The starting design is a nanobody that sits across the strands of its target, the archaeal large ribosomal subunit protein eL31, and reaches the loops at both ends of that chain. Every structure and binding outcome here is a prediction from computer models, not a measurement.

Target: MEIVDEKFYTINLRDVWNAPRIKRAPKAVKLVKDFVKRRMKVDDVKISNAVNEEIWKRSIKKPPRKIKIRAVKDKEGQVIVFHPKGA

Starting nanobody: DVQLVESGGGLVQPGGSLRLSCAASGDISSFNVMGWYRQAPGKQRELVATIFRGGRTKYADSVKGRFTISRDNAKNTVYLQMNSLRPEDTAVYYCNALRVVDPDDIGSYWGQGTLVTVSS

The predicted pose of the binder on its target:
Amino acid sequence: MEIVDEKFYTINLRDVWNAPRIKRAPKAVKLVKDFVKRRMKVDDVKISNAVNEEIWKRSIKKPPRKIKIRAVKDKEGQVIVFHPKGA
Amino acid sequence: DVQLVESGGGLVQPGGSLRLSCAASGDISSFNVMGWYRQAPGKQRELVATIFRGGRTKYADSVKGRFTISRDNAKNTVYLQMNSLRPEDTAVYYCNALRVVDPDDIGSYWGQGTLVTVSS
Repeated sequence: MEIVDEKFYTINLRDVWNAPRIKRAPKAVKLVKDFVKRRMKVDDVKISNAVNEEIWKRSIKKPPRKIKIRAVKDKEGQVIVFHPKGA
Repeated sequence: DVQLVESGGGLVQPGGSLRLSCAASGDISSFNVMGWYRQAPGKQRELVATIFRGGRTKYADSVKGRFTISRDNAKNTVYLQMNSLRPEDTAVYYCNALRVVDPDDIGSYWGQGTLVTVSS
């Protein structure tokens, strides 16, 4: 892919804690995607397996209250979200 | 796997210049993003400069106009030309190379760093 932009974000996930426990991880994933769509002005955002696993890591526990991510945007307006150091 | 080795750091007086090199053990033409980051003692690592495969560059505001990133694919090397150096530029400088194919295929490689000290 031809990457033309990159951004680093720290995203507050505290609002997902208002949802029922079993819906919190899916809601956190959606919150991350919506945040990036809005900030990078794109419609197509994909999250790496590593970031997704961090959100789902403790299925009996709460998602992280904040998550640090790195995002790269290609020429077609597609964005991939992954960990700041990679993955 | 690709290894990155930074060089060119050292002690320089304020107003001086240094050129950092990041030599890769393999072909860098496949990397979508390469860049320089720095970490001063007690601080978080911060972006300094980014170069994209297409040649577009981006800089942190604190270094814009003073630093220039470039790449030489034939030599598998990325450079950071640092001019008009200031004491606040003192840090360990790290090179990063990123190969992103899709969300499940991301390669990220970091060098061990080179120390730049700007002091009179």

Numbering is sequential along each chain, with no antibody scheme. The binder's CDR1 and CDR2 cover the target's N-terminal stretch, from M1 to K7. CDR3 lies over target V72, I80 and F82 and extends to N49 and the C-terminal tail, while framework Y37 hydrogen-bonds to target E6 and R70. Each trial makes replacements in the binder and is compared with the baseline, the best design so far.

Problem 1. What happens with N32S in CDR1 and S108D in CDR3?

Solution. Predicted stability is about the same, so the baseline stays. S32 still packs on target I3 but loses the hydrogen bond to the M1 backbone. D108 keeps a bond to the target's K85 backbone and adds a salt bridge with R70, which loses its bond to binder Y37. These exchanges may cancel.

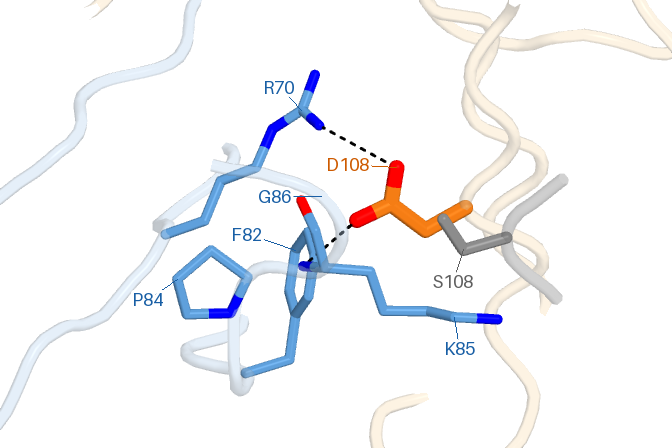
S108D near target R70 and K85, with the old side chain gray, the new one orange and target residues blue. Throughout, dashed lines are the polar contacts of just the one model drawn; only those that persist from model to model count as bonds in the text.

Problem 2. How does the complex respond to K58N in CDR2 and V100Y in CDR3?

Solution. The predicted loss is large, and no reliable pose emerges. Asparagine cannot reproduce K58's salt bridge with target D5, and tyrosine may be too bulky where V100 fits against target M1, I3 and V72. Either could be responsible.

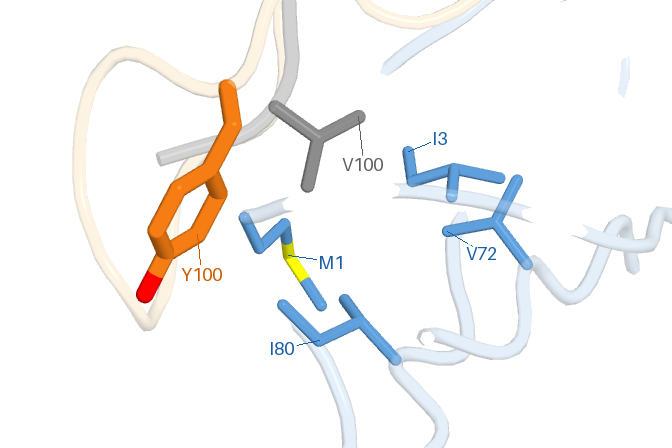
V100Y laid onto the baseline pose, with target M1, I3, V72 and I80.

Problem 3. What about K58Y with D104S in CDR3?

Solution. This pair is predicted to destabilize the complex. Y58 gives up the salt bridge to target D5 and finds no lasting contact. The short S104 only grazes target N49, to which aspartate hydrogen-bonds. Losing these polar links plausibly explains the result.

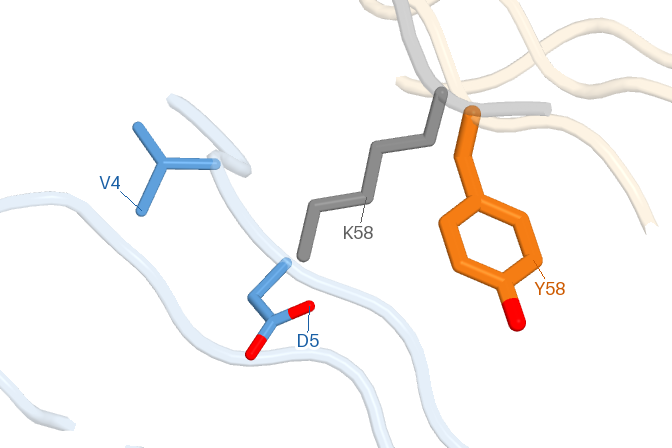
K58Y beside target V4 and D5.

Problem 4. What follows from L98W and I106L, both in CDR3?

Solution. A large predicted loss follows, with the binder's placement uncertain. In the baseline both residues pack on target F82, and I106 also meets A87. The replacements are still hydrophobic, which suggests that size or shape matters around this ring.

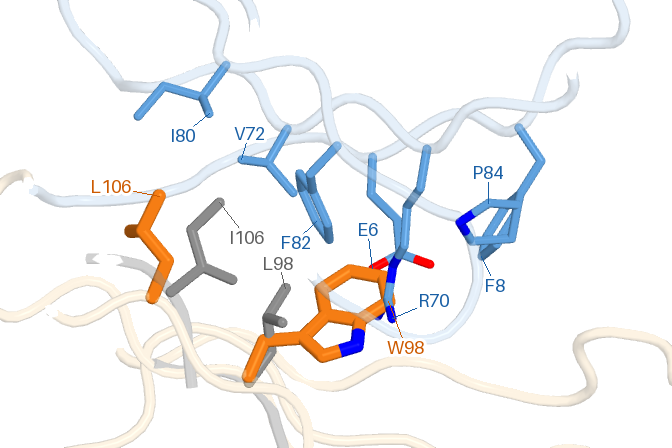
L98W and I106L laid onto the baseline pose, around target R70, I80 and F82.

Problem 5. How do V33G in CDR1 and L98D fare?

Solution. They are predicted to destabilize the complex severely, leaving no dependable pose. Glycine removes the side chain that packs on target I3. Aspartate puts a charge where leucine covers target F82, probably a poor match for a nonpolar surface.

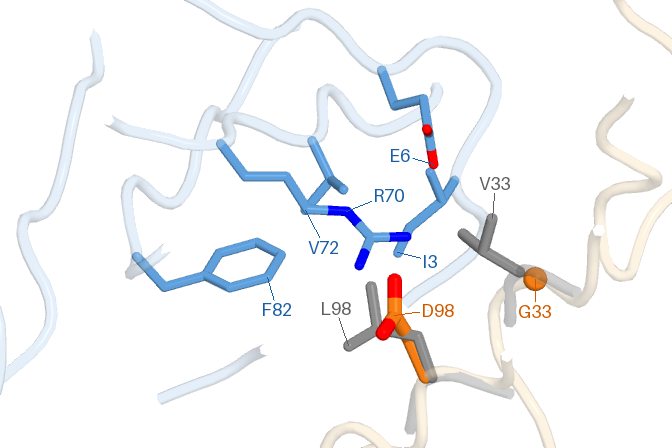
V33G and L98D laid onto the baseline pose, near target I3 and F82.

Problem 6. What do D104N and S108N do in CDR3?

Solution. They give a predicted gain and enter the baseline. N104 keeps the hydrogen bond to target N49 without needing a charge. Where serine bonds to the target's K85 backbone, N108 bonds to the backbone of P84 and G86 and packs on K85 and G86. An amide can both donate and accept hydrogen bonds, which may suit this tail, although binder W110 loses its bond to K85. Neither replacement is tested alone.

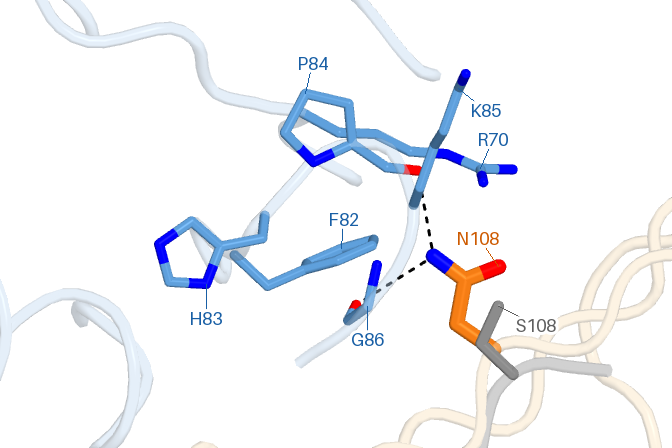
S108N beside target P84, K85 and G86.

Problem 7. What is the effect of N32M, L98W and N104Q together?

Solution. The model predicts a heavy loss and cannot place the binder reliably. Methionine lacks the amide with which N32 can bond to the target's M1 backbone, and glutamine lengthens the side chain facing target N49. Tryptophan at the F82 contact recurs from trial 4, making it a suspect, though never an isolated one.

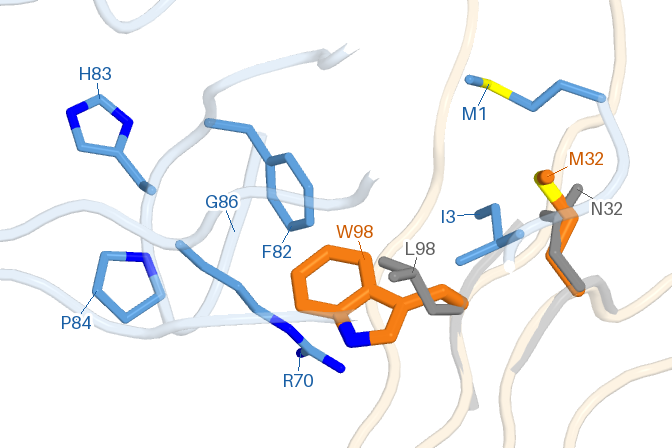
L98W and N32M laid onto the baseline pose, near target M1, I3 and F82.

Problem 8. Where do L98K and N108V lead?

Solution. They lead to a large predicted loss, without a trustworthy pose. Lysine brings positive charge to the target's F82 patch, close to R70. Valine's side chain cannot hydrogen-bond to the target's P84 and G86 backbone as asparagine does. Both seem poorly matched.

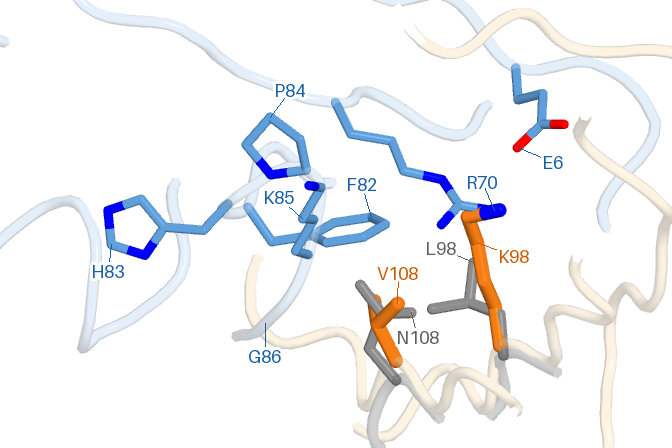
N108V and L98K laid onto the baseline pose, near target R70, F82, P84 and G86.

Problem 9. What happens when CDR3 takes V100F and I106S?

Solution. Predicted stability falls sharply, and the pose is uncertain. Baseline V100 nestles among target M1, I3, V72, I80 and F82, where a ring may not fit, as with tyrosine earlier. Serine offers little to replace I106's packing on target F82 and A87.

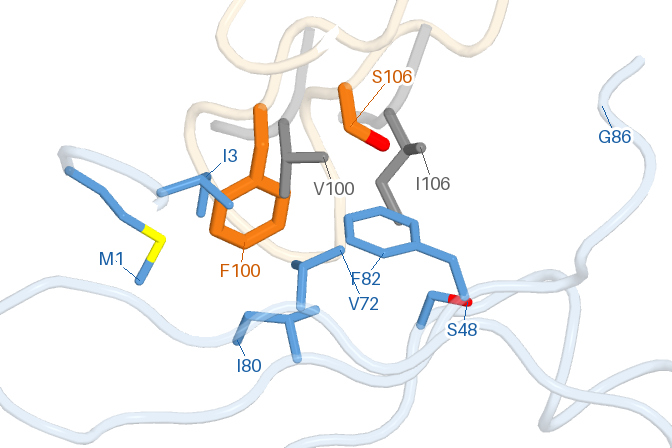
V100F and I106S with target I3, V72, I80 and F82.

Problem 10. How do F52Y in CDR2 and N108R compare with the baseline?

Solution. They bring a large predicted loss and no settled pose. Tyrosine adds a hydroxyl to the ring lying on target I3, V4 and D5. Arginine replaces N108's compact amide with a long cation near target R70 and K85. Repulsion is plausible, but the hydroxyl may also contribute.

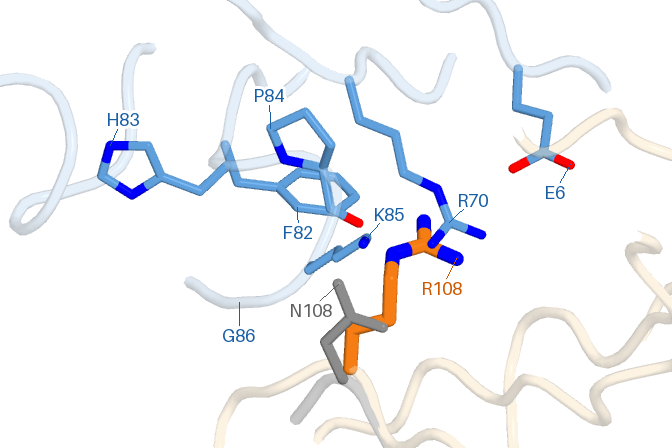
N108R laid onto the baseline pose, near target R70, P84, K85 and G86.

Problem 11. What comes of V33L, T57L in CDR2 and N108D?

Solution. There is no clear predicted change, and none is kept. L33 packs on target E6 where valine meets I3, while position 57 makes no lasting contact either way. D108 forms a salt bridge with target R70 and bonds to the K85 backbone, giving up the bonds to P84 and G86. Binder I106 also loses target A87.

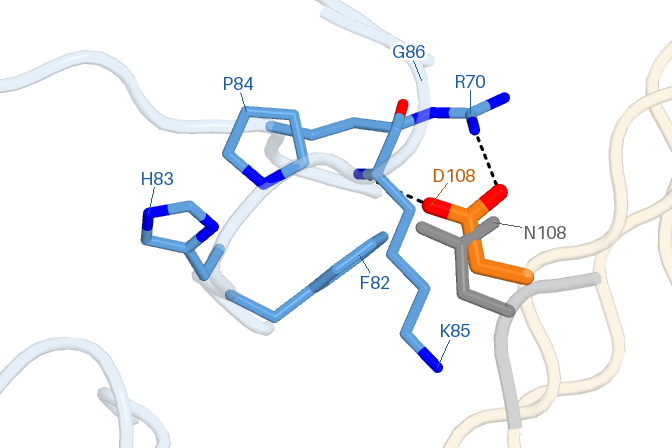
N108D among target R70, P84, K85 and G86.

Problem 12. And what of V33L and T57L on their own?

Solution. This pair is predicted to stabilize the complex and joins the baseline. L33 only brushes target I3, E6 and R70, and L57 has no steady partner. Binder K58 gains a hydrogen bond to the target's E6 backbone, so the benefit may be indirect. Trial 11 differs only at 108, implying that asparagine serves better there than aspartate, despite the salt bridge.

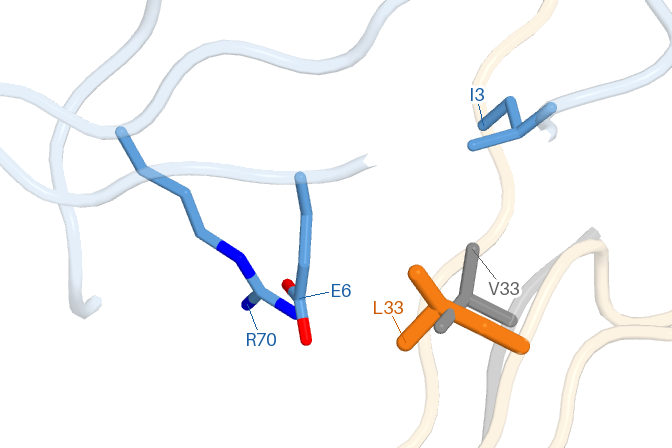
V33L beside target I3, E6 and R70.

Problem 13. What results from S30R, R56G and V101R, one in each CDR?

Solution. The result is a predicted gain, and all three are carried forward. Positions 30 and 101 have no steady target contact before or after, and G56 loses arginine's hydrogen bond to the target's V4 backbone. Binder T50 gains packing on target E6, but the contacts do not really explain the improvement.

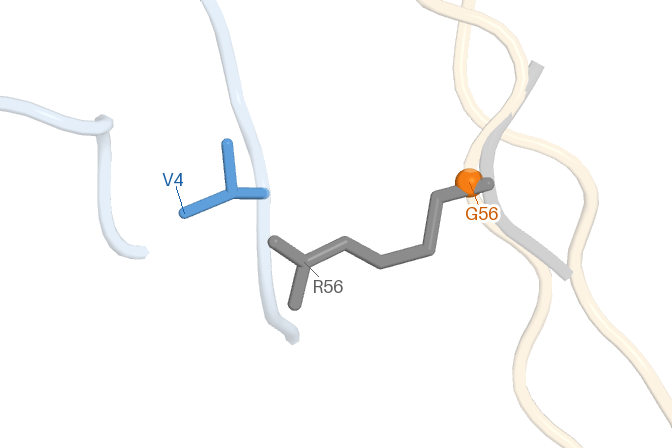
R56G next to target V4.

Problem 14. How does the binder take R53E in CDR2 and N104K?

Solution. It suffers a large predicted loss and adopts a different pose. R53 only skims target M1, whereas E53 packs on target S48 and N49 and bonds to the N49 backbone. K104 abandons asparagine's bond to N49 and merely grazes target R70. The altered charges may favor this shift, but its new contacts do not compensate.

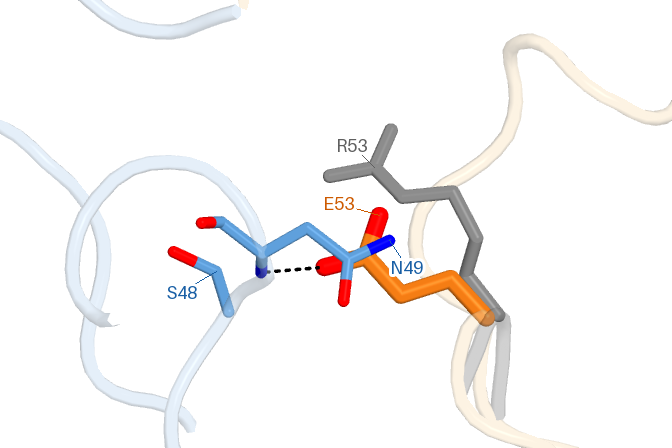
R53E with target S48 and N49, the baseline binder laid onto the variant's pose.

Problem 15. What do T50H in CDR2, with N96Y and P103N in CDR3, produce?

Solution. They are predicted to destabilize the complex greatly, and no pose is convincing. T50 and N96 hydrogen-bond to target E6 and R70 respectively, and rings may crowd those sites. P103 packs on target K46 and I80, and replacing it may also loosen the loop.

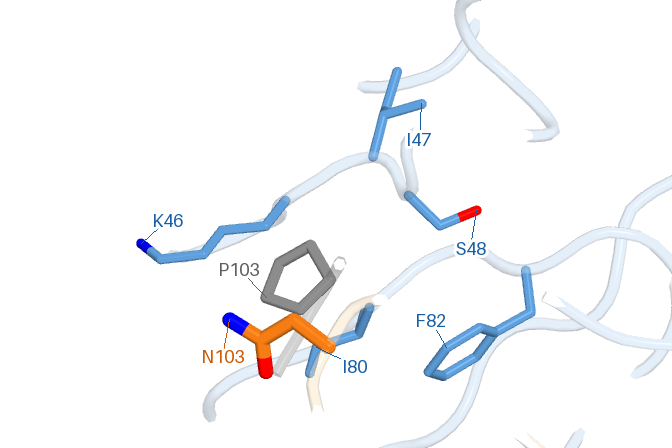
P103N near target K46, I80 and F82.

Problem 16. What is the outcome of L33F with N96G?

Solution. It is a large predicted loss. F33 extends leucine's packing on target E6 to I3, R70 and V72, but G96 cannot keep the hydrogen bond to target R70, and binder V100 loses target I80. Broader packing at one position does not ensure a better interface.

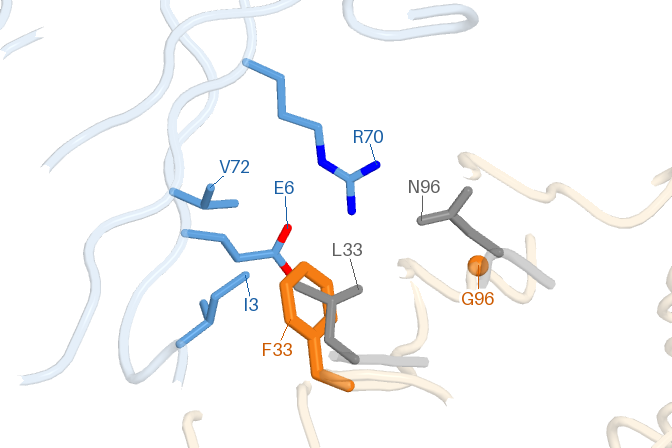
L33F and N96G with target I3, E6, R70 and V72.

Problem 17. What happens with N96K and L98D?

Solution. A steep predicted loss results, with no reliable placement. Lysine sets a positive charge where N96 bonds to target R70, itself positive. Aspartate again replaces the leucine covering target F82. Both charges look unsuitable, though their effects cannot be separated.

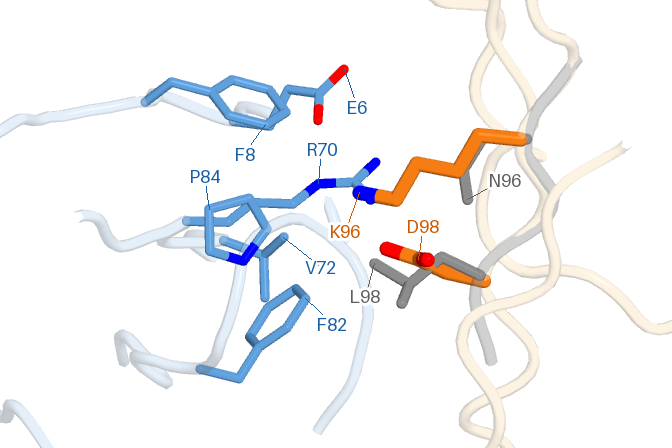
L98D and N96K laid onto the baseline pose, near target R70 and F82.

Problem 18. How do N32Q, N96A and I106F work together?

Solution. The trio is predicted to destabilize the complex markedly. Q32 retains target I3 but loses the M1 backbone bond, and A96 loses target R70. F106 stays on target F82 while trading A87 for S48. Binder T50, V100 and N108 also shed contacts, suggesting a poorer fit throughout.

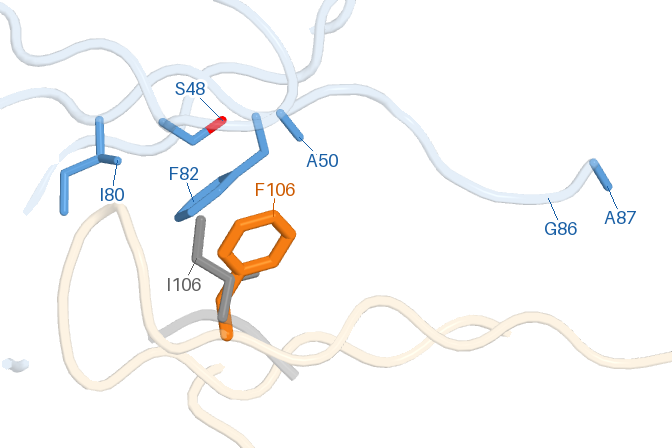
I106F among target S48, F82 and A87.

Problem 19. What follows from F52S and I106M?

Solution. The predicted loss is large. S52 hydrogen-bonds to target E2 but gives up the ring's packing on I3, V4 and D5, and binder T50 loses its hold on target E6. M106 keeps target F82 and reaches S48 and I80 instead of A87. The missing ring is a plausible cause, though methionine may share responsibility.

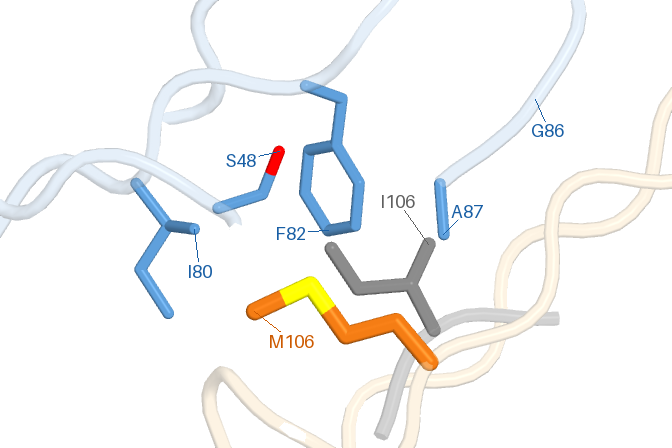
I106M among target S48, I80, F82 and A87.

The best design overall comes from trial 13 and carries S30R, V33L, R56G, T57L, V101R, D104N and S108N. It shows a large predicted gain over the start, and its interface is modelled with confidence.

Final nanobody: DVQLVESGGGLVQPGGSLRLSCAASGDISRFNLMGWYRQAPGKQRELVATIFRGGGLKYADSVKGRFTISRDNAKNTVYLQMNSLRPEDTAVYYCNALRVRDPNDIGNYWGQGTLVTVSS

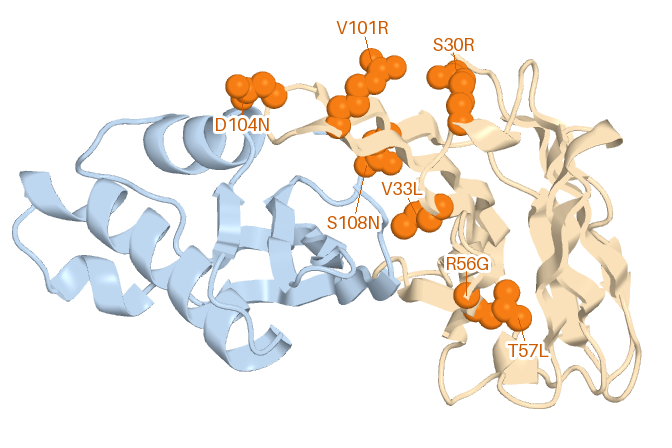
The final complex, target pale blue and binder pale orange, with side chains that differ from the start as orange spheres.

What does this target want from a binder? Since replacements always come in groups, the lessons for single positions are inferences. The predictions favor moderately sized nonpolar side chains on its hydrophobic patch: binder L98 and I106 on target F82, V100 on I3 and I80, and P103 on K46 and I80. Along the target's N-terminal stretch, they favor the ring of binder F52, leucine at 33 and a positive K58 opposite target D5.

Around this packing, the predictions favor neutral hydrogen-bonding groups. Binder Y37, T50 and N96 serve the target's E6 and R70, N32 holds the M1 backbone, and N104 meets N49. Binder N108 bonds to the target's tail backbone and, in the final model, to R70 as well.

They disfavor charge or great bulk at binder 98, rings at 100, positive charge facing target R70, and designs that give up N96, F52 or I106. An added salt bridge or wider packing is no guarantee of a predicted gain when established contacts are lost in exchange.